The surface covered by the binder lay on the nitrogen regulatory IIA component of the phosphotransferase system (PTS) from Alphaproteobacteria. Helices, loops and a short stretch of strand came together there to form a largely nonpolar patch bordered by arginines and lysines. The binder was a helical miniprotein of 89 residues.

Target sequence: MDDLSDLLSPQAVQAALVAPNKKSLFQQLAVVAARFVDADPKLIVERLTERERLGSTGFGGGVAIPHGKIEGLDRVVGVFARLAAPIDFAAIDDLPVDIVFLLLSPVDAGVEHLKALARVSRRLRDRGFVAKLRGAGSNDALYALFATAETRNAA

Starting binder sequence: SMTEKDAYNMLKAMVAKEKDYEEMQRLLLLMIWALRRKIGELIHIRAAKPGSKAAKEASAEIERAKAEWKKVKAHYHKVSREKKAAEAQ

In silico complex, binder last:
């Protein structure tokens, strides 16, 4: 089982993000991402919005994986957020979303972008894992859930 | 080494071999998202030099990607119906 710890830094995990709608969500995710990537939050919001107009990134089961290509990035970067309250996302199964995994990729990393989407979607399809994410009590507990498999695999 | 087209075709081949309805849906959704991302790239190319040969070629490619996207979306919904039918048995 692939872990996702190479996509997330400890500061990229948000246990109780308050976002009343998709626009607010993208704005807050962009601010979080800008803490550890050298990219304009306004540009990040633009790219996520442009991508979302082509069709929702709501994956199903209360999960969304907003994604986009960002000029100036040198690697694929993730941000995880659990929302304080579920929001309408027009997801493929019409359920509201409370689990969000943002993916930002370099403009020239198309294959690596798709591989990251495949890894994230596989992990977040696991209902047992998502239940643990919903039940975690802190940012540190959430981060540990993503990091645990890397520790075992690193042997 | 692997191109985006190669990765897309690998997903397509994986769907054809897969028997688990939920995994089929995950793979189909990845295909849908790959096509939507390609459409976004093509829209940017078209907008950069309106009326150019590159813009005309991008427009044709957008239409092909939209047609493929519609087929993949229909396949996703077909799997949803098959999954529901199997659960009712």
């Amino acid at each position: 089982m692939d872990d996702l710890s190479d996509l997330l830094s400890p500061q990229a995990v948000q246990a109780a993000l308050v976002a009343p709608n998709k626009k607010s969500l993208f704005q807050q995710l962009a601010v979080v991402a800008a803490r550890f990537v050298d990219a304009d939050p306004k540009l990040i919001v633009e790219r996520l919005t442009e991508r979302e107009r082509l069709g929702s990134t709501g994956f199903g089961g209360g999960v969304a994986i907003p994604h986009g290509k960002i000029e100036g990035l040198d690697r694929v970067v993730g941000v995880f957020a659990r929302l304080a309250a579920p929001i309408d996302f027009a997801a493929i199964d019409d359920l509201p979303v409370d689990i969000v995994f943002l993916l930002l990729s370099p403009v020239d990393a198309g294959v690596e972008h798709l591989k990251a989407l495949a890894r994230v979607s596989r992990r977040l399809r696991d209902r047992g894992f998502v239940a643990k994410l919903r039940g975690a009590g802190s940012n540190d507990a959430l981060y540990a859930l993503f990091a645990t498999a890397e520790t075992r695999n690193a042997a | 080494s692997m191109t985006e087209k190669d990765a897309y075709n690998m997903l397509k081949a994986m769907v054809a071999k897969e028997k688990d309805y939920e995994e089929m849906q995950r793979l189909l959704l990845l295909m849908i998202w790959a096509l939507r991302r390609k459409i976004g790239e093509l829209i940017h190319i078209r907008a950069a030099k309106p009326g150019s040969k590159a813009a005309k070629e991008a427009s044709a490619e957008i239409e092909r990607a939209k047609a493929e996207w519609k087929k993949v979306k229909a396949h996703y919904h077909k799997v949803s119906r098959e999954k529901k039918a199997a659960e009712a048995q």

All structures and binding outcomes described here were predicted by computation, and none was measured in an assay.

In the starting model, the binder's second helix supplied most of the interface. Its L29, L30 and W33 lay against nonpolar target residues that included F59, I65 and L117, while its E23, R26, R36, R37 and E41 reached the charged border. The first helix rested near target G110 and L114, and Y76 of the third met target I92. Each mutant was made from, and compared with, the best design up to that point, termed the parent.

Taken alone, the E4F mutant was predicted to bind far less tightly than the parent. Binder E4, near the start of the first helix, had rested against target G110. The mutant could not be placed on the target with confidence, so no contacts explained the loss, although a bulky ring may have been a poor substitute for a flexible acid beside this basic surface.

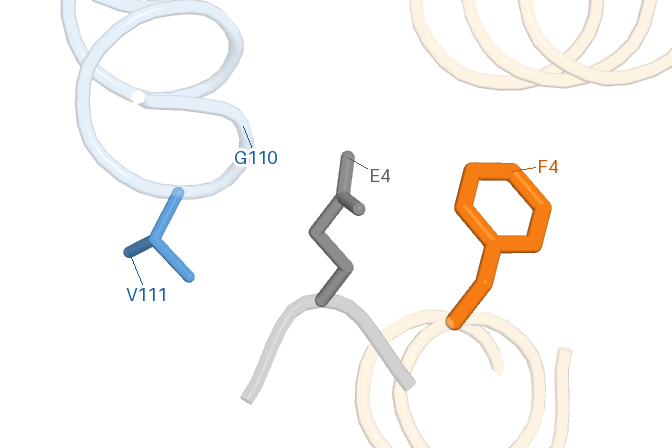
E4F laid onto the parent's pose near target G110 and V111, with the old side chain in gray, the new one in orange and target residues in blue. These views use one predicted model apiece and draw its polar contacts as dashes; the text counts only contacts that most of the models share.

The combined E4V and G40W change severely hurt predicted binding. It removed the same glutamate and put the largest side chain at a second-helix position where glycine had only grazed target L54. Again no reliable complex emerged. Crowding by the tryptophan and loss of the acid were both plausible causes, and the two could not be separated.

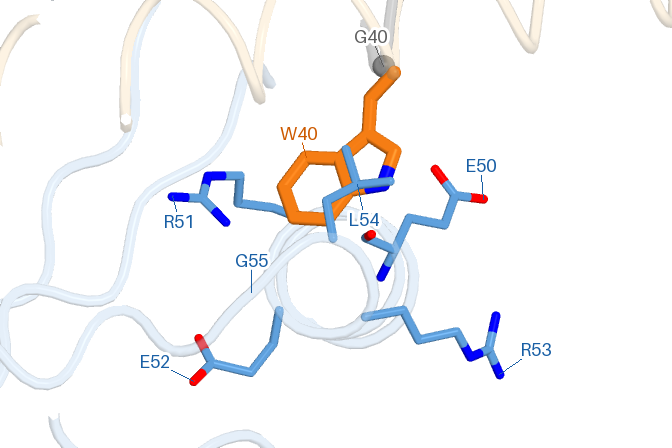
G40W laid onto the parent's pose, beside the target segment from E50 to G55.

The E22K mutation greatly compromised computed affinity. In the parent, this second-helix glutamate made only glancing contact with target R125. The lysine formed a hydrogen bond to the backbone of that residue, but also brought its positive charge close to target R127. Repulsion from the basic border probably outweighed the added bond.

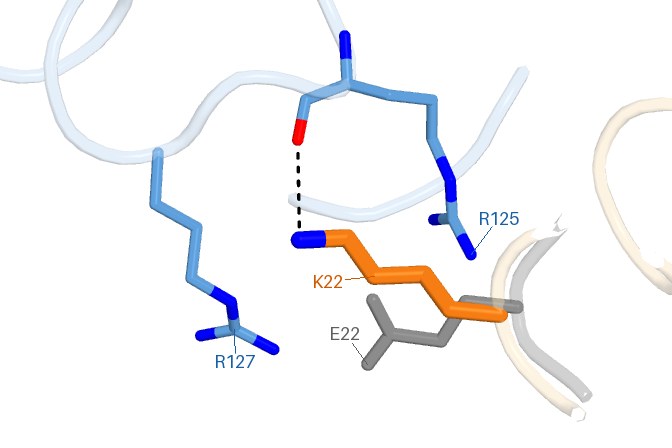
E22K with target R125 and R127.

When A7F was made in the binder, predicted binding rose sharply. The first-helix alanine had scarcely reached target L114, whereas phenylalanine lay against target V111, L114 and K115. The ring appeared to cover nonpolar surface that a methyl group left open. Other contacts adjusted as well: binder E4 replaced L11 against target L114, binder E23 settled against target R125, and binder R36 and R37 lost packing with target R51 and H113, respectively. This mutant became the parent.

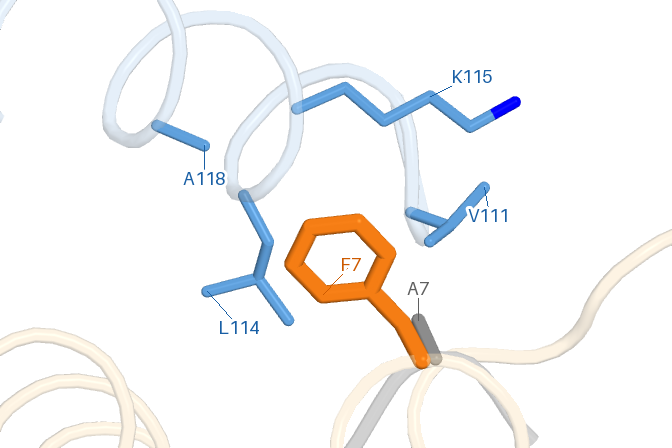
A7F with target V111, L114, K115 and A118.

Between W33L and the new parent, the predicted advantage went to the parent. Binder W33, in the middle of the second helix, had spanned target T57, F59, I65, H67 and L117. Leucine held no consistent contact, and the binder adopted a different pose. Hydrophobicity alone thus seemed insufficient at a site where the broad indole ring could bridge several parts of the target.

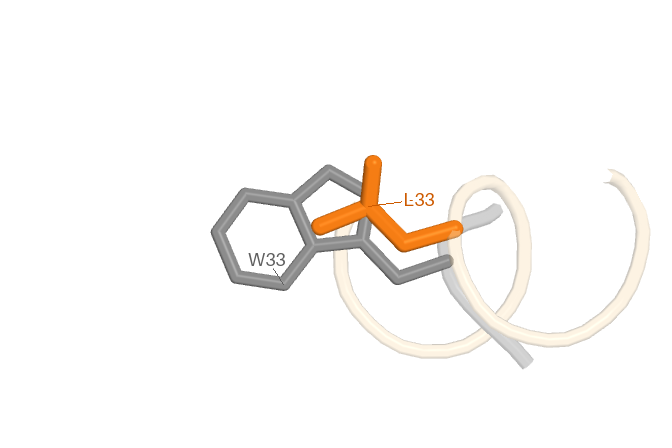
W33L with the parent laid onto the new pose, where no target residue was near enough to be drawn.

The mutant carrying E4D and L30I was expected to bind less tightly than the parent. The shorter acid at position 4 stayed against target L114 and hydrogen-bonded to the backbone of V111, but gave up packing with G110 and V111. On the second helix, isoleucine reached only target A118, where leucine had also covered L117. Binder E41 gained a salt bridge to target K69, while binder E23 lost one to target R122. Either conservative substitution could have caused the decline.

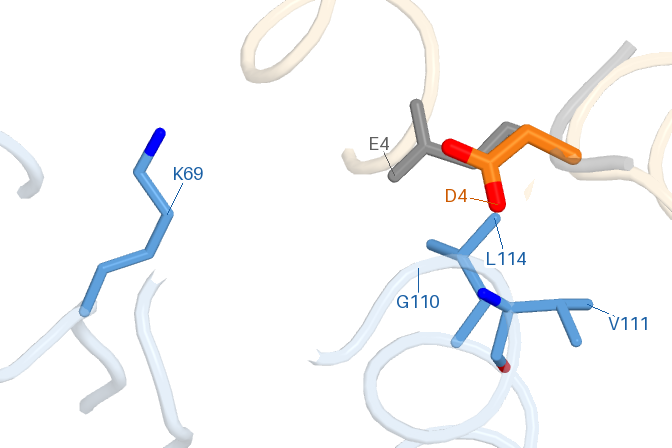
E4D with target K69, G110, V111 and L114.

The E23N change hurt modelled binding. Binder E23, early in the second helix, had formed salt bridges with both R122 and R125 of the target. Asparagine still lay against R125 and hydrogen-bonded to it, but a neutral amide could not offset the two positive charges, which probably accounted for the loss.

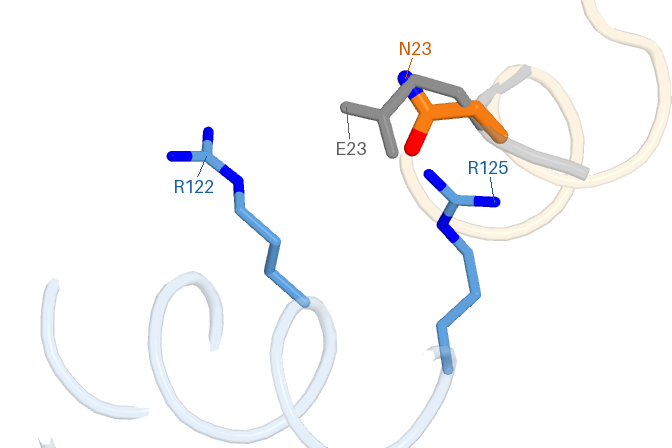
E23N with target R122 and R125.

The R26E mutation severely compromised predicted affinity. Despite lying near the like charges of target R122 and R125, binder R26 had packed against both, as well as F59 and S121, and had hydrogen-bonded to S121 and the backbone of A118. The glutamate mutant gave no dependable pose. Charge complementarity would have suggested an acid here, but the reach and hydrogen-bond donors of arginine apparently mattered more.

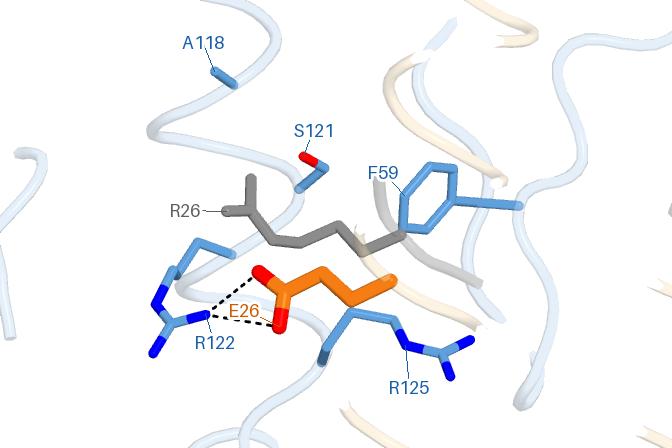
R26E with target F59, A118, S121, R122 and R125.

With A34V in the binder, computed binding stayed about where it was. Alanine and valine both met target L114 from the second helix, so the larger side chain found no new partner. Binder E4 lost contact with target G110 and V111, and binder E23 its packing against target R125, without an evident net cost. The parent was retained.

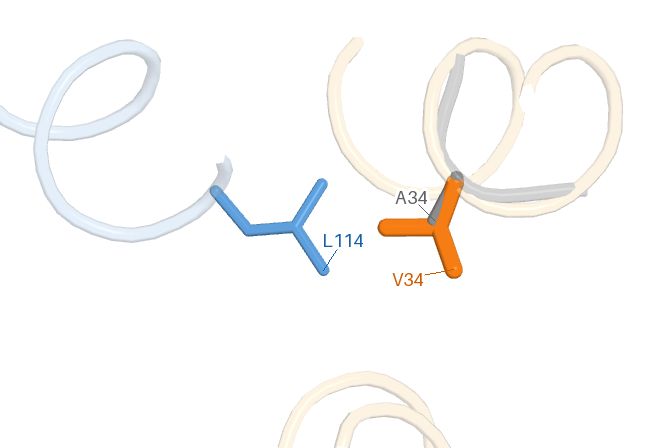
A34V with target L114.

Set against the parent, I32W with A34V produced an approximate tie in predicted binding. Binder I32 had made no lasting contact with the target, and the tryptophan extended from the second helix to target I92, while V34 again met target L114. An added contact therefore did not guarantee a better design, perhaps because this one was peripheral. Neither mutation was carried forward.

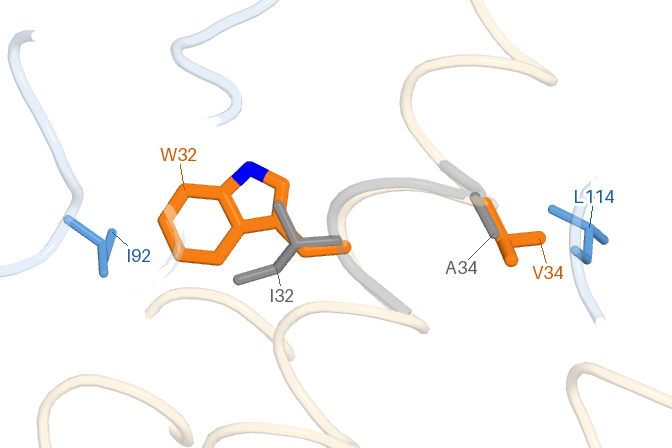
I32W and A34V with target I92 and L114.

The M2I and F7M double mutant was predicted to bind far less tightly than the parent. Binder M2, in the N-terminal loop, had brushed target V111 and K115, and isoleucine kept no regular contact. Methionine at position 7 retained only target L114 among the ring's partners. The pose shifted, and salt bridges from binder D20 and E22 to target R125 and R127, respectively, were lost. Reduced packing at position 7 was a plausible cause, although its effect was not isolated.

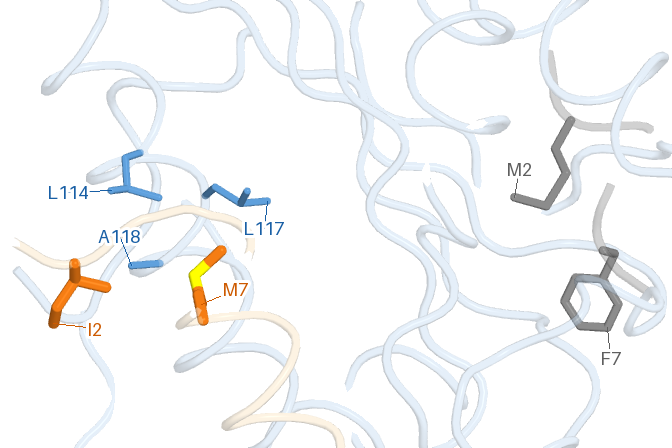
F7M and M2I with target L114, L117 and A118, the parent laid onto the new pose.

The R37N change helped predicted binding. Binder R37, on the second helix, had lain against target K69, placing two positive charges together. The shorter, neutral asparagine instead hydrogen-bonded to target R51 and H67. Binder E41 gained a salt bridge to target K69 and binder F7 reached target A118, although the bridge between binder E23 and target R122 was lost. Exchanging a repulsion for hydrogen bonds was the likely benefit, and R37N joined A7F in the parent.

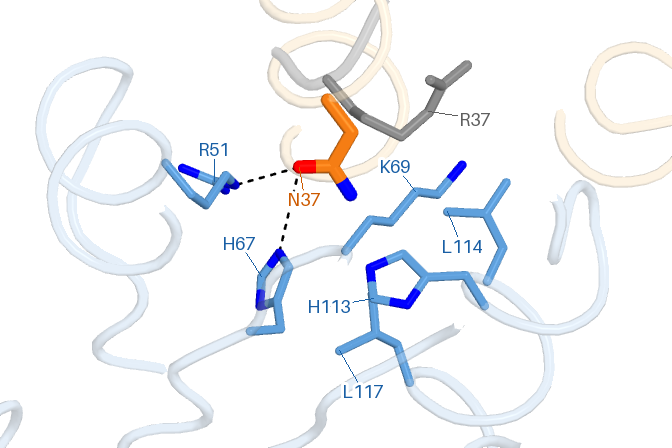
R37N with target R51, H67, K69 and H113 among the surrounding residues.

The R26Q mutation compromised modelled affinity. Glutamine preserved the hydrogen bonds to target S121 and the A118 backbone and removed the like-charge pairing, while binder E22, E23 and Q25 gained polar contacts with target R122 or R125. It did not reach target F59, however, and binder F7 lost contact with target A118. Together with R26E, this suggested that the full length of arginine was worth its electrostatic cost.

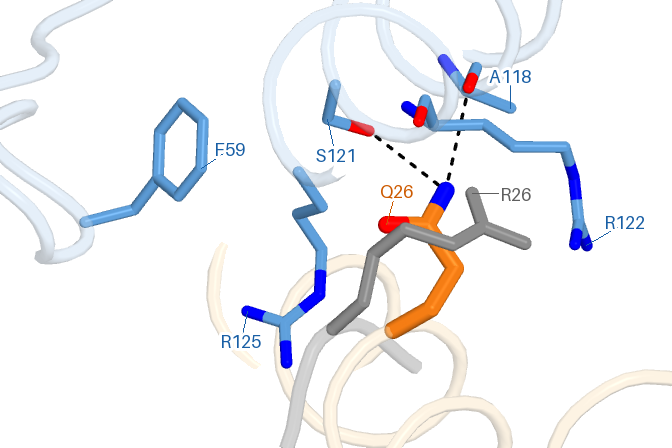
R26Q with target F59, A118, S121, R122 and R125.

When L30K was introduced, predicted binding fell steeply. The leucine had covered target L117 and A118. The mutant bound in another pose, with the lysine against target P86 and paired with target D98. That salt bridge was best read as a sign of displacement, since the original nonpolar site offered little to compensate a buried charge.

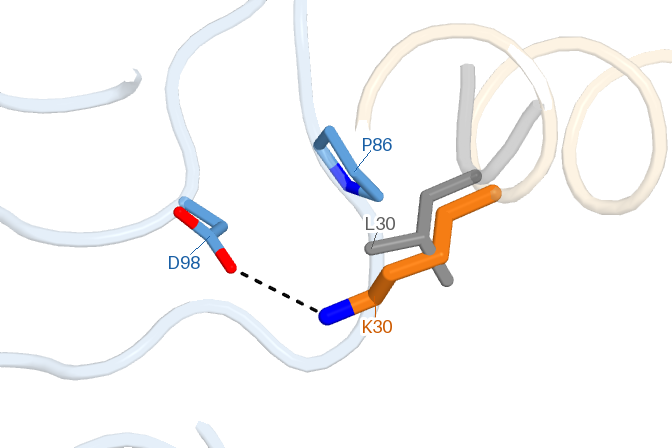
L30K with target P86 and D98, the parent laid onto the new pose.

In the comparison of F7L plus L30D with the parent, the predictions favored the parent by a wide margin. Binder F7 had contacted target V111, L114, K115 and A118, and binder L30 the adjoining L117 and A118. No trustworthy pose was obtained for the mutant. In light of L30K, a charge at position 30 was the more likely cause, though this pair alone could not establish it.

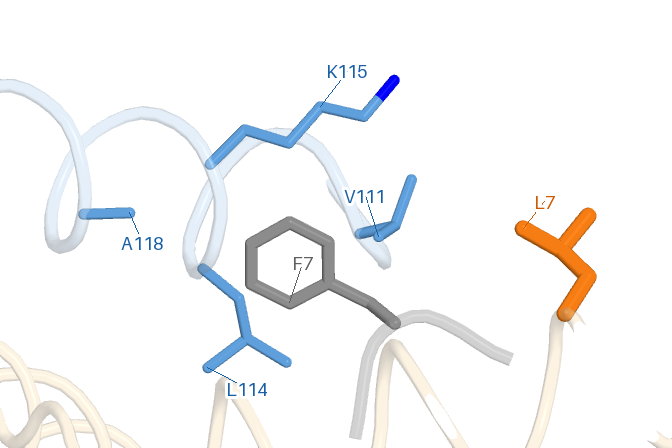
F7L laid onto the parent's pose, with target V111, L114, K115 and A118.

On its own, the F7E mutant was expected to bind less tightly than the parent. Glutamate still lay against target V111, L114 and K115, but no longer reached A118, and binder E4 lost its contact with target L114. Much the same neighbors were thus met by different chemistry, and a carboxylate was probably a poorer partner for them than a hydrophobic ring.

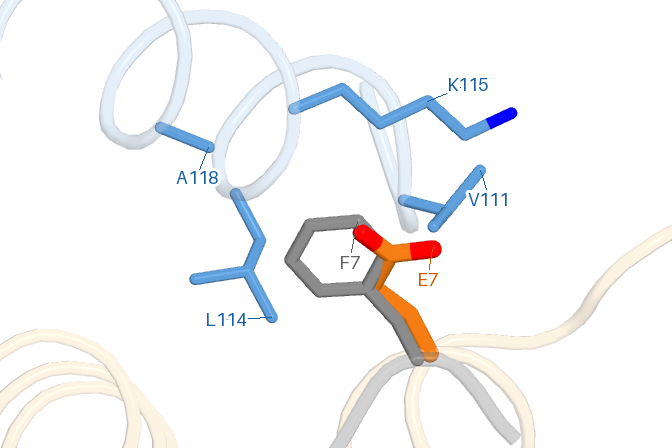
F7E with target V111, L114, K115 and A118.

The paired L29V and R36T change improved computed binding. Both positions lay on the second helix. Valine kept the leucine's contact with target F59 and added target I92. Threonine remained against target R51 and L54, though without the arginine's hydrogen bond to the L54 backbone, and binder F7 no longer touched target A118. The gain may have come from the wider packing at position 29, from removing a positive charge beside target R51, or from both. The two mutations were carried forward together.

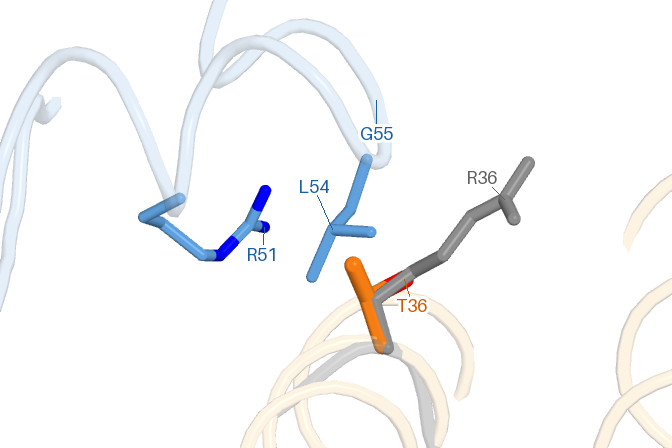
R36T with target R51, L54 and G55.

The F7L mutation left predicted affinity essentially intact. Leucine met target V111, L114 and K115, just as phenylalanine had in this parent, although binder E4 lost contact with target L114. An aromatic ring therefore seemed unnecessary at position 7. The result also pointed to L30D as the main liability in the earlier pair, with the caveat that the parents differed. Phenylalanine was retained.

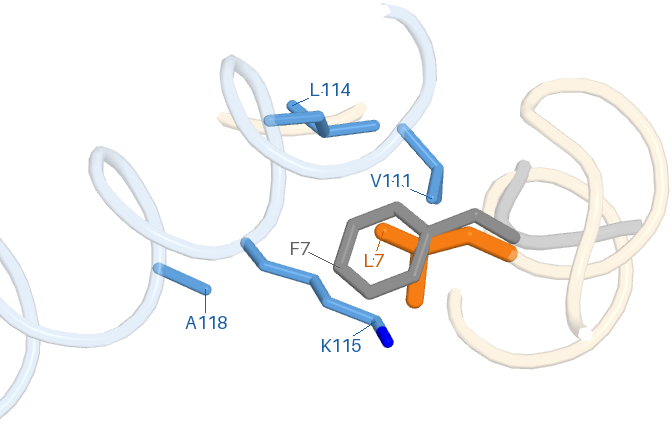
F7L with target V111, L114, K115 and A118.

The best design overall carried A7F, L29V, R36T and R37N. It was predicted to bind far better than the starting design, and its interface was modelled with confidence.

Final binder sequence: SMTEKDFYNMLKAMVAKEKDYEEMQRLLVLMIWALTNKIGELIHIRAAKPGSKAAKEASAEIERAKAEWKKVKAHYHKVSREKKAAEAQ

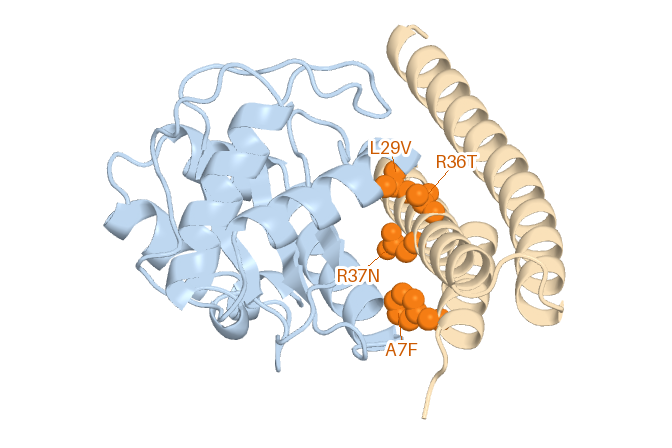
The whole final complex, with the target in pale blue, the binder in pale orange and the side chains that differed from the start as orange spheres.

Overall, the predictions favored a binder with a closely fitted hydrophobic center. It comprised tryptophan at position 33 across target T57, F59, I65, H67 and L117, leucine at 30 on target L117 and A118, and phenylalanine or leucine at 7 against target V111, L114 and K115. Small or acidic residues at 7, a smaller side chain at 33 and charge at 30 were disfavored, while added bulk at 32 and 34 brought no predicted gain.

Around that center, the target's basic border generally favored acidic or neutral partners. These were glutamates at binder positions 22 and 23 facing target R127 and R125, asparagine at 37 for hydrogen bonds to target R51 and H67, and threonine at 36, which was tested only alongside valine at 29. Lysine at 22 was strongly disfavored, and every mutant that replaced binder E4 fared worse, although only E4F isolated that position. The exception to avoiding positive charge was binder R26, where a side chain long enough to reach target F59 while hydrogen-bonding to A118 and S121 was preferred over both glutamine and glutamate.